# Side-chain replacements in a minibinder against a bacterial HEPN domain protein

The target was a bacterial HEPN domain-containing protein, possibly represented here by a single domain.

Target sequence: MASAEDARYRLGLAEGFLAEAREDLALRRWRSCADNSQLGVENAAKSALALLGPVGRTHDPADLLRQALLNNRFSPPLVPQVTRLSELASQLGWDVHMASDYGDEIGRRTPWEIFDESAADQALHLAEEGVEVARDVVGGFR

Starting minibinder, 81 residues: SIPEIKRQKAIIHAQLKGVVKQIFSVLKQMQAALKKGGKDGKARYKALAKIYRKLRATANRLARKFAGLNEEQEKAEAALQ

Backbone model:
């Protein structure tokens, strides 16, 4: 119960950052959109981690999800979604720090053009997927 | 039978763990290909992305099969009451 409450709280944070990112995109604030998108996915990843127990301070929730998956901490029906969430969290964090272009969505690498409309739109798209996946993981954890 | 269902679930669980290990290995290689860059790095990234997509489809199939076996087990256990 306490870990589920913490997971829902972190999911709420993720949804709040996603809402901020959407507003930023609409107001043509490209960098802010990308930054809030990254915070959204980071909190989405932490929401899944919170299901397993207290989430301490971490700057690499994607790695912690990977370790949890490799230690069978998630039931098999959740594994594909948690794996995807780990990837999205890793990809968005890397893309905010990188400025090069190598393909499409998992075959599609992004450091997107973080400071133009295309890059902001792509970051938001990834964050929307990440938060949606986190909703399913948190809602499906029983 | 319930013992057979449990054995099938264990096999799928082991297969899924292996697929997850392969997914993370491929993702690490994709990141390395991005850092290398150039035409060789780009080509390697695209090849790895194809492998990744196949691994992800396999993981989805195994997860669905496991979920189905959970339902079978619940029905079989209920029938023994």
């Amino acid at each position: 119960m306490a870990s589920a409450e913490d997971a829902r709280y972190r999911l709420g944070l993720a949804e709040g950052f996603l809402a901020e990112a959407r507003e930023d995109l609409a107001l043509r604030r490209w960098r802010s959109c990308a930054d809030n998108s990254q915070l959204g996915v980071e909190n989405a990843a932490k929401s899944a981690l919170a299901l397993l127990g207290p989430v301490g301070r971490t700057h690499d929730p994607a790695d912690l999800l990977r370790q949890a998956l490799l230690n069978n901490r998630f039931s098999p029906p959740l594994v594909p979604q948690v794996t995807r969430l780990s990837e999205l969290a890793s990809q968005l964090g890397w893309d905010v720090h990188m400025a090069s272009d190598y393909g499409d969505e998992i075959g599609r690498r992004t450091p997107w053009e973080i400071f133009d409309e295309s890059a902001a739109d792509q970051a938001l798209h990834l964050a929307e997927e990440g938060v949606e996946v986190a909703r399913d993981v948190v809602g499906g954890f029983r | 039978s319930i013992p057979e269902i449990k054995r099938q679930k264990a096999i799928i669980h082991a297969q899924l763990k292996g697929v997850v290990k392969q997914i993370f290995s491929v993702l690490k290689q994709m990141q390395a290909a991005l850092k290398k860059g150039g035409k060789d790095g780009k080509a390697r990234y695209k090849a790895l992305a194809k492998i990744y997509r196949k691994l992800r489809a396999t993981a989805n199939r195994l997860a669905r099969k496991f979920a189905g076996l959970n339902e079978e087990q619940e029905k079989a256990e209920a029938a023994l009451q």

The target site was mostly helical. Leu69, Leu70, Pro76, Pro77, Val79 and Pro80 supplied its nonpolar surface, Asn72, Thr83 and Ser86 its polar groups, and Arg66, Arg84 and Glu87 its charges.

Every binding outcome below is a prediction from a modeled interface, with neither structures nor affinities measured. All replacements were in the binder, and each mutant was compared with the parent, the best design up to that point.

## Ile23Val/Leu34Ile

Both positions lay in the binder's first helix, and their contacts were unknown because the starting design could not be placed reliably on the target. The mutant underperformed in silico. Its placement was also uncertain, leaving the cost of these conservative replacements unexplained.

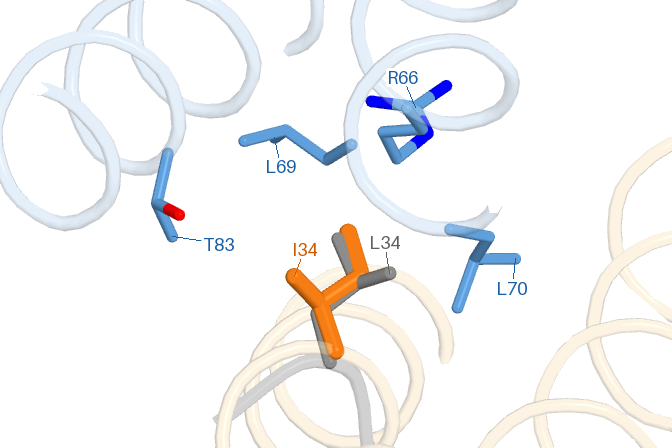
Leu34Ile, with the old binder superimposed on the new pose, showing the old side chain in gray, the new in orange and target Arg66, Leu69, Leu70 and Thr83 in blue. Dashes in these pictures mark polar contacts in a single prediction; some don't hold up in repeat predictions, and the text doesn't count them.

## Phe24Leu/Tyr45Phe

Phe24 in the binder's first helix and Tyr45 in its second had no assignable partners. Predicted affinity decreased when they were replaced. The mutant lacked a ring at one position and a hydroxyl at the other, but no dependable model showed which loss mattered.

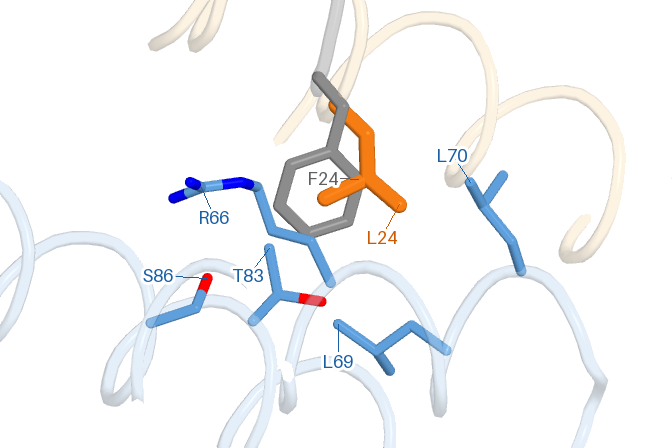
Phe24Leu with target Arg66, Leu69, Leu70, Thr83 and Ser86.

## Ala49Ser

This replacement added a hydroxyl to Ala49, a second-helix residue whose contacts were likewise unknown. It was predicted to be neutral and was not kept. The serine made no persistent contact with the target, suggesting a position outside the interface.

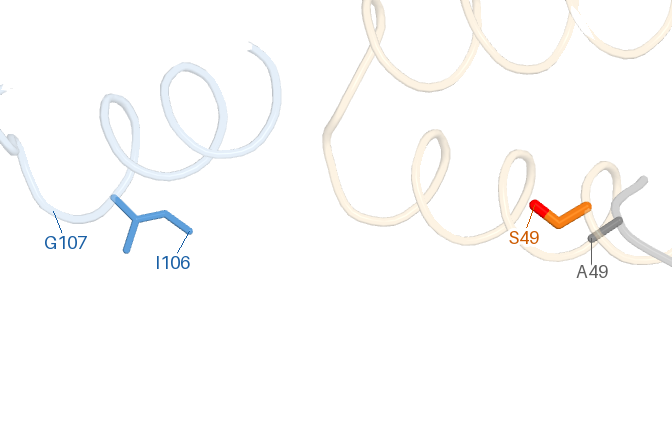
Ala49Ser with target Ile106 and Gly107.

## Lys28Asp/Leu34Lys

In the first helix, the charge of Lys28 was reversed and nonpolar Leu34 became basic; neither had an established partner. Predicted binding was far stronger, and this mutant became the parent.

The binder now had a well-defined placement, with Asp28 forming a salt bridge to target Arg66 and Lys34 making no lasting target contact. Turning a possible repulsion into an attraction was the likeliest explanation, although the replacements were not tested separately.

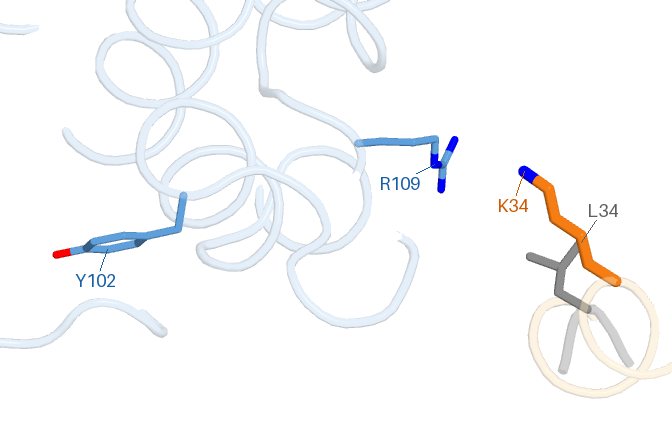
Leu34Lys with target Tyr102 and Arg109.

## Leu16Trp/Leu27Lys

In the parent's first helix, Leu16 rested against target Pro76 and Val79, and Leu27 against target Glu87. The mutant was predicted to bind far worse and could no longer be positioned reliably. Tryptophan may have been too large for the surface that leucine fitted, outweighing any attraction between the new lysine and the target glutamate.

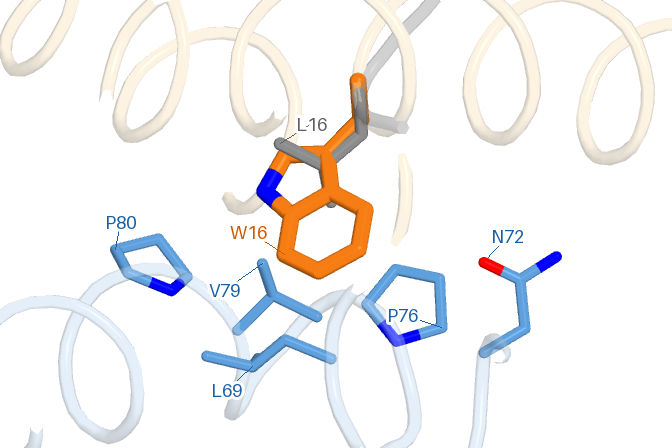
Leu16Trp, superimposed on the parent's pose, with target Leu69, Asn72, Pro76, Val79 and Pro80.

## Leu27Ile/Ala59Asp

Binder Leu27 lay against target Glu87, while Ala59 in the second helix only grazed target Pro80. Together, the replacements were predicted to be strongly deleterious. No trustworthy complex emerged. A carboxylate beside a nonpolar proline could be costly to desolvate, and β-branched isoleucine suits a helix less well than leucine, so either might have contributed.

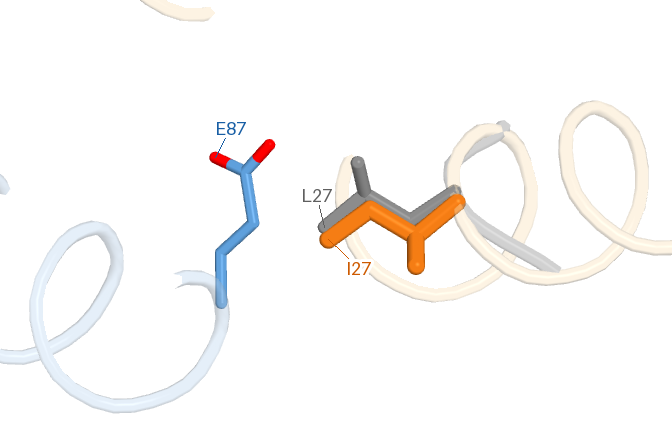
Leu27Ile, superimposed on the parent's pose, with target Glu87.

## Lys17Tyr/Val20Tyr

From the first helix, Lys17 donated a hydrogen bond to the backbone of target Leu70, and Val20 lightly contacted target Leu69, Leu70, Val79 and Thr83. With two tyrosines, predicted affinity decreased sharply. The binding geometry became uncertain, perhaps because a position as closely surrounded as 20 had no room for a ring.

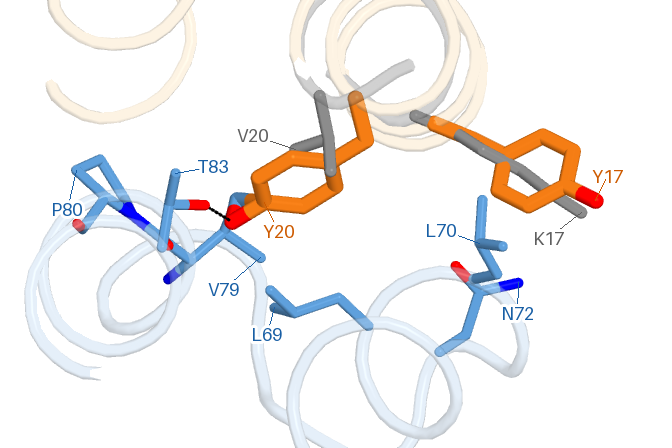
Lys17Tyr/Val20Tyr with target Leu69, Leu70, Asn72, Val79, Pro80 and Thr83.

## Tyr52Ser

Tyr52, in the second helix, both leaned on target Glu87 and hydrogen-bonded to it. The serine mutant outperformed the parent in silico and was carried forward.

Ser52 only brushed the glutamate, so the contacts did not account for the gain. Possibly the large ring had crowded the carboxylate or screened it from water, at a cost that its hydrogen bond did not repay.

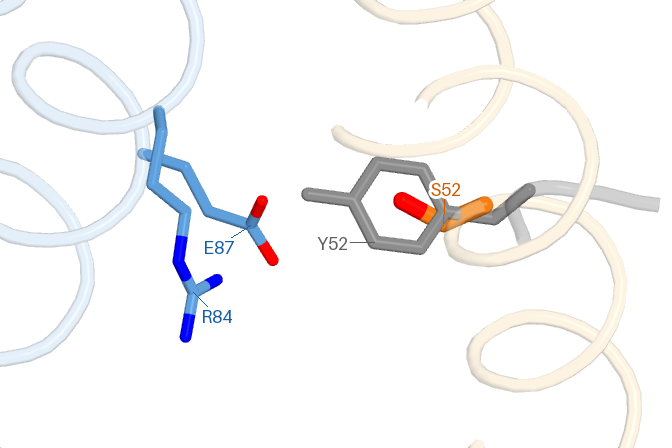
Tyr52Ser with target Arg84 and Glu87.

## Arg56Asp

Arg56 in the second helix lay against target Arg84, bringing like charges together. Reversing its charge left predicted affinity about the same, and the parent was retained.

Asp56 formed a salt bridge with target Arg84 but approached target Glu87, apparently exchanging one repulsion for another. Binder Lys21, Ile23 and Gln31 gained contacts with target Leu70, Glu87 and Ser90, respectively, while binder Phe24 lost touch with target Thr83.

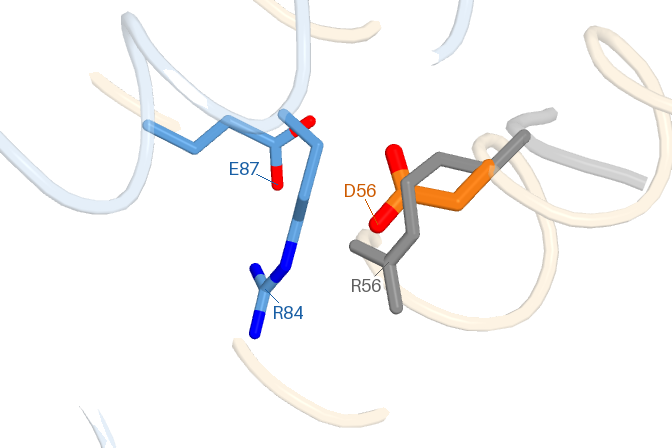
Arg56Asp with target Arg84 and Glu87.

## Leu16Arg/Asn60Ser

Binder Leu16 covered target Pro76 and Val79, and Asn60 in the second helix met target Pro80. This pair underperformed by a wide margin in silico, giving no reliable placement. A charge on the nonpolar patch was a plausible cause, though the shorter serine may also have sacrificed packing.

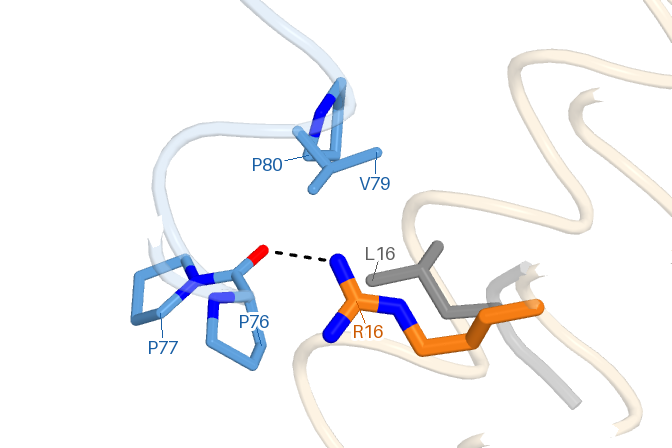
Leu16Arg with target Pro76, Pro77, Val79 and Pro80.

## Phe24Gln

The ring of binder Phe24 spanned target Arg66, Leu69, Thr83 and Ser86. Predicted binding was much weaker with glutamine.

Gln24 hydrogen-bonded to the backbone of target Arg66 and contacted that residue and Leu70, but left the ring's other partners behind. Binder Ser52 also gained a hydrogen bond to target Glu87. New polar bonds apparently could not substitute for broad aromatic packing.

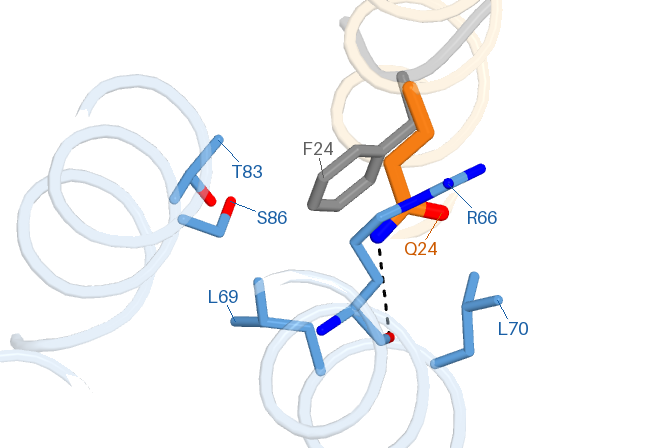
Phe24Gln with target Arg66, Leu69, Leu70, Thr83 and Ser86.

## Ala63Tyr

The methyl group of Ala63, in the second helix, sat against target Pro77 and Pro80. Tyrosine was predicted to be highly deleterious. The binder lost its defined placement, probably because the helix approached these rigid prolines too closely to admit a large side chain.

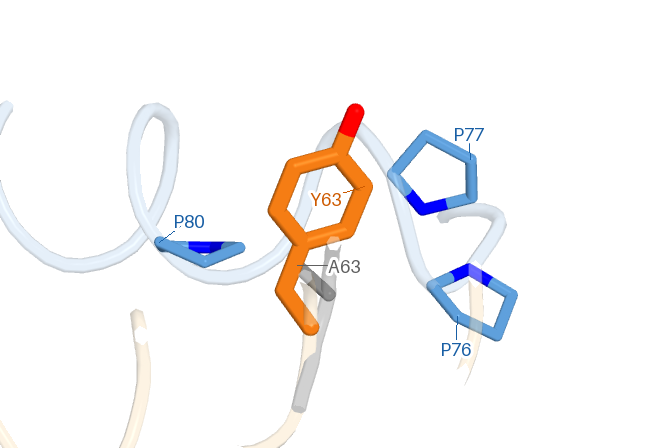
Ala63Tyr with target Pro76, Pro77 and Pro80.

## Ala63Trp/Ala67Ile

Here Ala63, beside target Pro77 and Pro80, was enlarged together with Ala67, which touched target Pro77 one helical turn later. Predicted affinity decreased steeply, and the complex was poorly defined. Crowding at position 63 would explain both this mutant and the previous one, while the separate effect of Ile67 remained unknown.

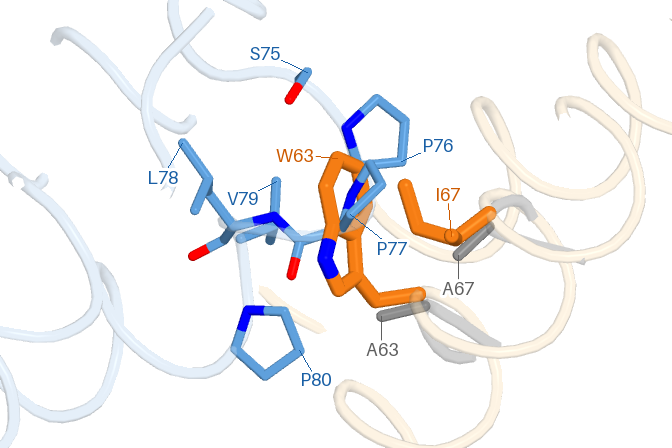
Ala63Trp/Ala67Ile, superimposed on the parent's pose, with target Ser75 through Pro80.

## Phe66Met

Binder Phe66, in the second helix, lay across target Pro76 and Pro77. The methionine mutant was predicted to bind worse.

Met66 reached both prolines, but binder Lys17 lost its hydrogen bond to the backbone of target Leu70. Aromatic faces stack well on proline rings, and a flexible chain may have held the same neighbors less firmly.

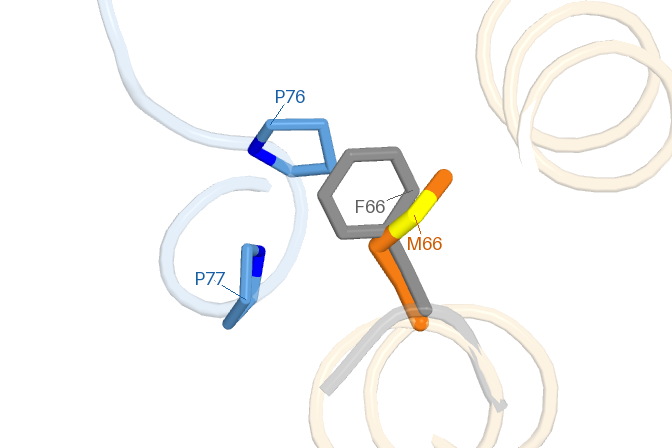
Phe66Met with target Pro76 and Pro77.

## Lys17Met/Arg56Tyr

These replacements removed two positive charges from the binder: Lys17, bonded to the backbone of target Leu70, and Arg56, adjacent to target Arg84. The combination was predicted to be beneficial and became the parent.

Tyr56 packed against target Thr83 and Arg84 and hydrogen-bonded to Glu87. Met17 skimmed target Leu69, Leu70 and Asn72, and binder Lys21 gained contact with target Leu70. An uncharged hydrogen-bond donor seemed well suited to lying between opposite charges, but the gain could be assigned only to the pair.

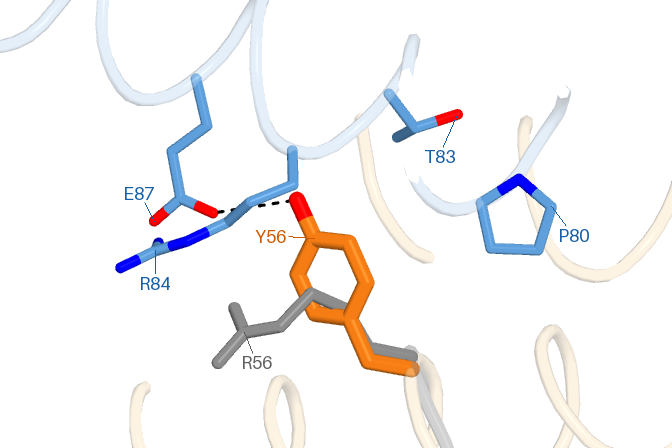
Arg56Tyr with target Pro80, Thr83, Arg84 and Glu87.

## Leu27His/Tyr56Arg

Binder Leu27 touched target Glu87, and Tyr56 engaged target Thr83, Arg84 and Glu87. Predicted binding was essentially unchanged, so the parent stood.

His27 kept the leucine's contact and added packing and a hydrogen bond with target Ser90. Arg56 formed a salt bridge with target Glu87 but again lay against Arg84. Binder Phe24 exchanged target Thr83 and Ser86 for Leu70, and binder Asn60 lost target Pro80. Gains and losses may have canceled.

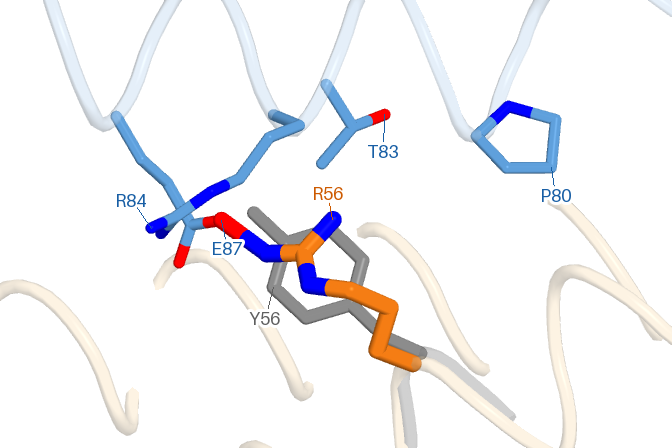
Tyr56Arg with target Pro80, Thr83, Arg84 and Glu87.

## Ile12Thr/Leu27Arg

In the first helix, Ile12 had no consistent target partner, whereas Leu27 met target Glu87. The mutant matched the parent in silico and was not adopted.

Thr12 remained unengaged. Arg27 hydrogen-bonded to the side chain and backbone of target Ser86 and lay along Glu87 and Ser90, while binder Gln31 gained a hydrogen bond to target Ser90. Repulsion from nearby target Arg66 may have offset these additions.

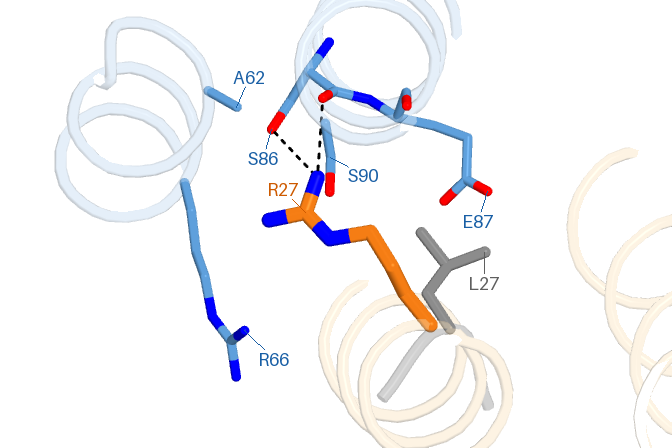
Leu27Arg with target Ala62, Arg66, Ser86, Glu87 and Ser90.

## Phe24Tyr/Asp28Gln

Binder Phe24 contacted target Arg66, Leu69, Thr83 and Ser86, and Asp28 supplied the salt bridge to target Arg66. The replacements were predicted to be neutral overall and were not kept.

Tyr24 preserved most of the ring's packing and hydrogen-bonded to target Ser86, while Gln28 found no stable partner. Binder His13 and Met17 gained packing against target Asn72 and Leu70, respectively. Either these contacts compensated for the salt bridge, or the bridge itself contributed little.

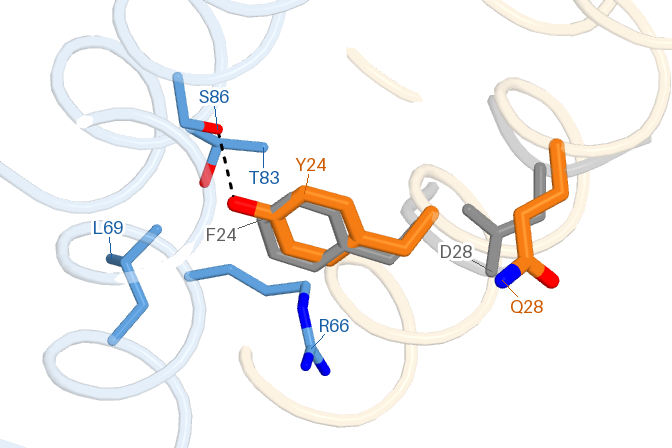
Phe24Tyr/Asp28Gln with target Arg66, Leu69, Thr83 and Ser86.

## Lys17Met/Lys28Asp/Leu34Lys/Tyr52Ser/Arg56Tyr

The best design of the series carried these five replacements. Its interface was modeled with confidence, and it was predicted to bind far better than the starting design.

Final sequence: SIPEIKRQKAIIHAQLMGVVKQIFSVLDQMQAAKKKGGKDGKARYKALAKISRKLYATANRLARKFAGLNEEQEKAEAALQ

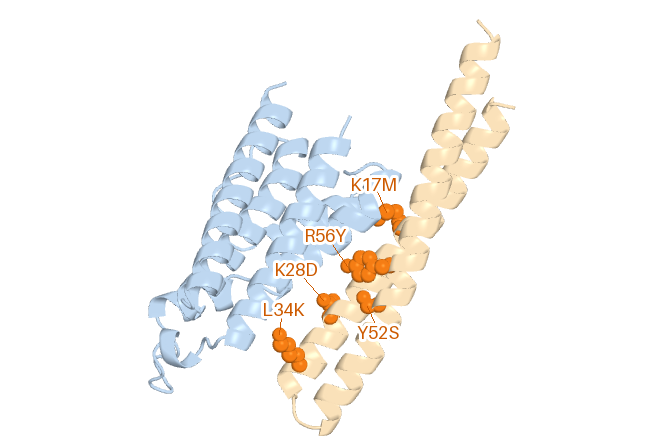
The final complex, with the target pale blue, the binder pale orange and side chains that differ from the start as orange spheres.

## What the predictions favor

On the binder's first helix, the predictions favored an aromatic ring at position 24, spanning target Arg66, Leu69, Thr83 and Ser86. Leucine suited position 16, against target Pro76 and Val79, although its bulky and charged alternatives were tested only in pairs. Binder His13, Lys21 and Ile23 added packing on target Pro76, Leu70 and Thr83, respectively. Paired replacements suggested an acidic or neutral polar residue at position 28, facing target Arg66, and room at position 27 for leucine, histidine or arginine.

On the second helix, the models favored a close fit to the target's prolines, with small Ala63 and aromatic Phe66 supported by Ala59, Asn60 and Ala67. Near target Glu87, serine was preferred to tyrosine at binder position 52. Tyrosine fitted position 56, between target Arg84 and Glu87, though its advantage was never isolated.

The clearest things to avoid were bulk at position 63 and loss of the ring at 24 or 66. Less directly, the predictions argued against charge at 16 or 59 and large rings at 16 or 20. Added hydrogen bonds and salt bridges did not reliably increase predicted affinity, particularly when they cost packing or brought like charges together.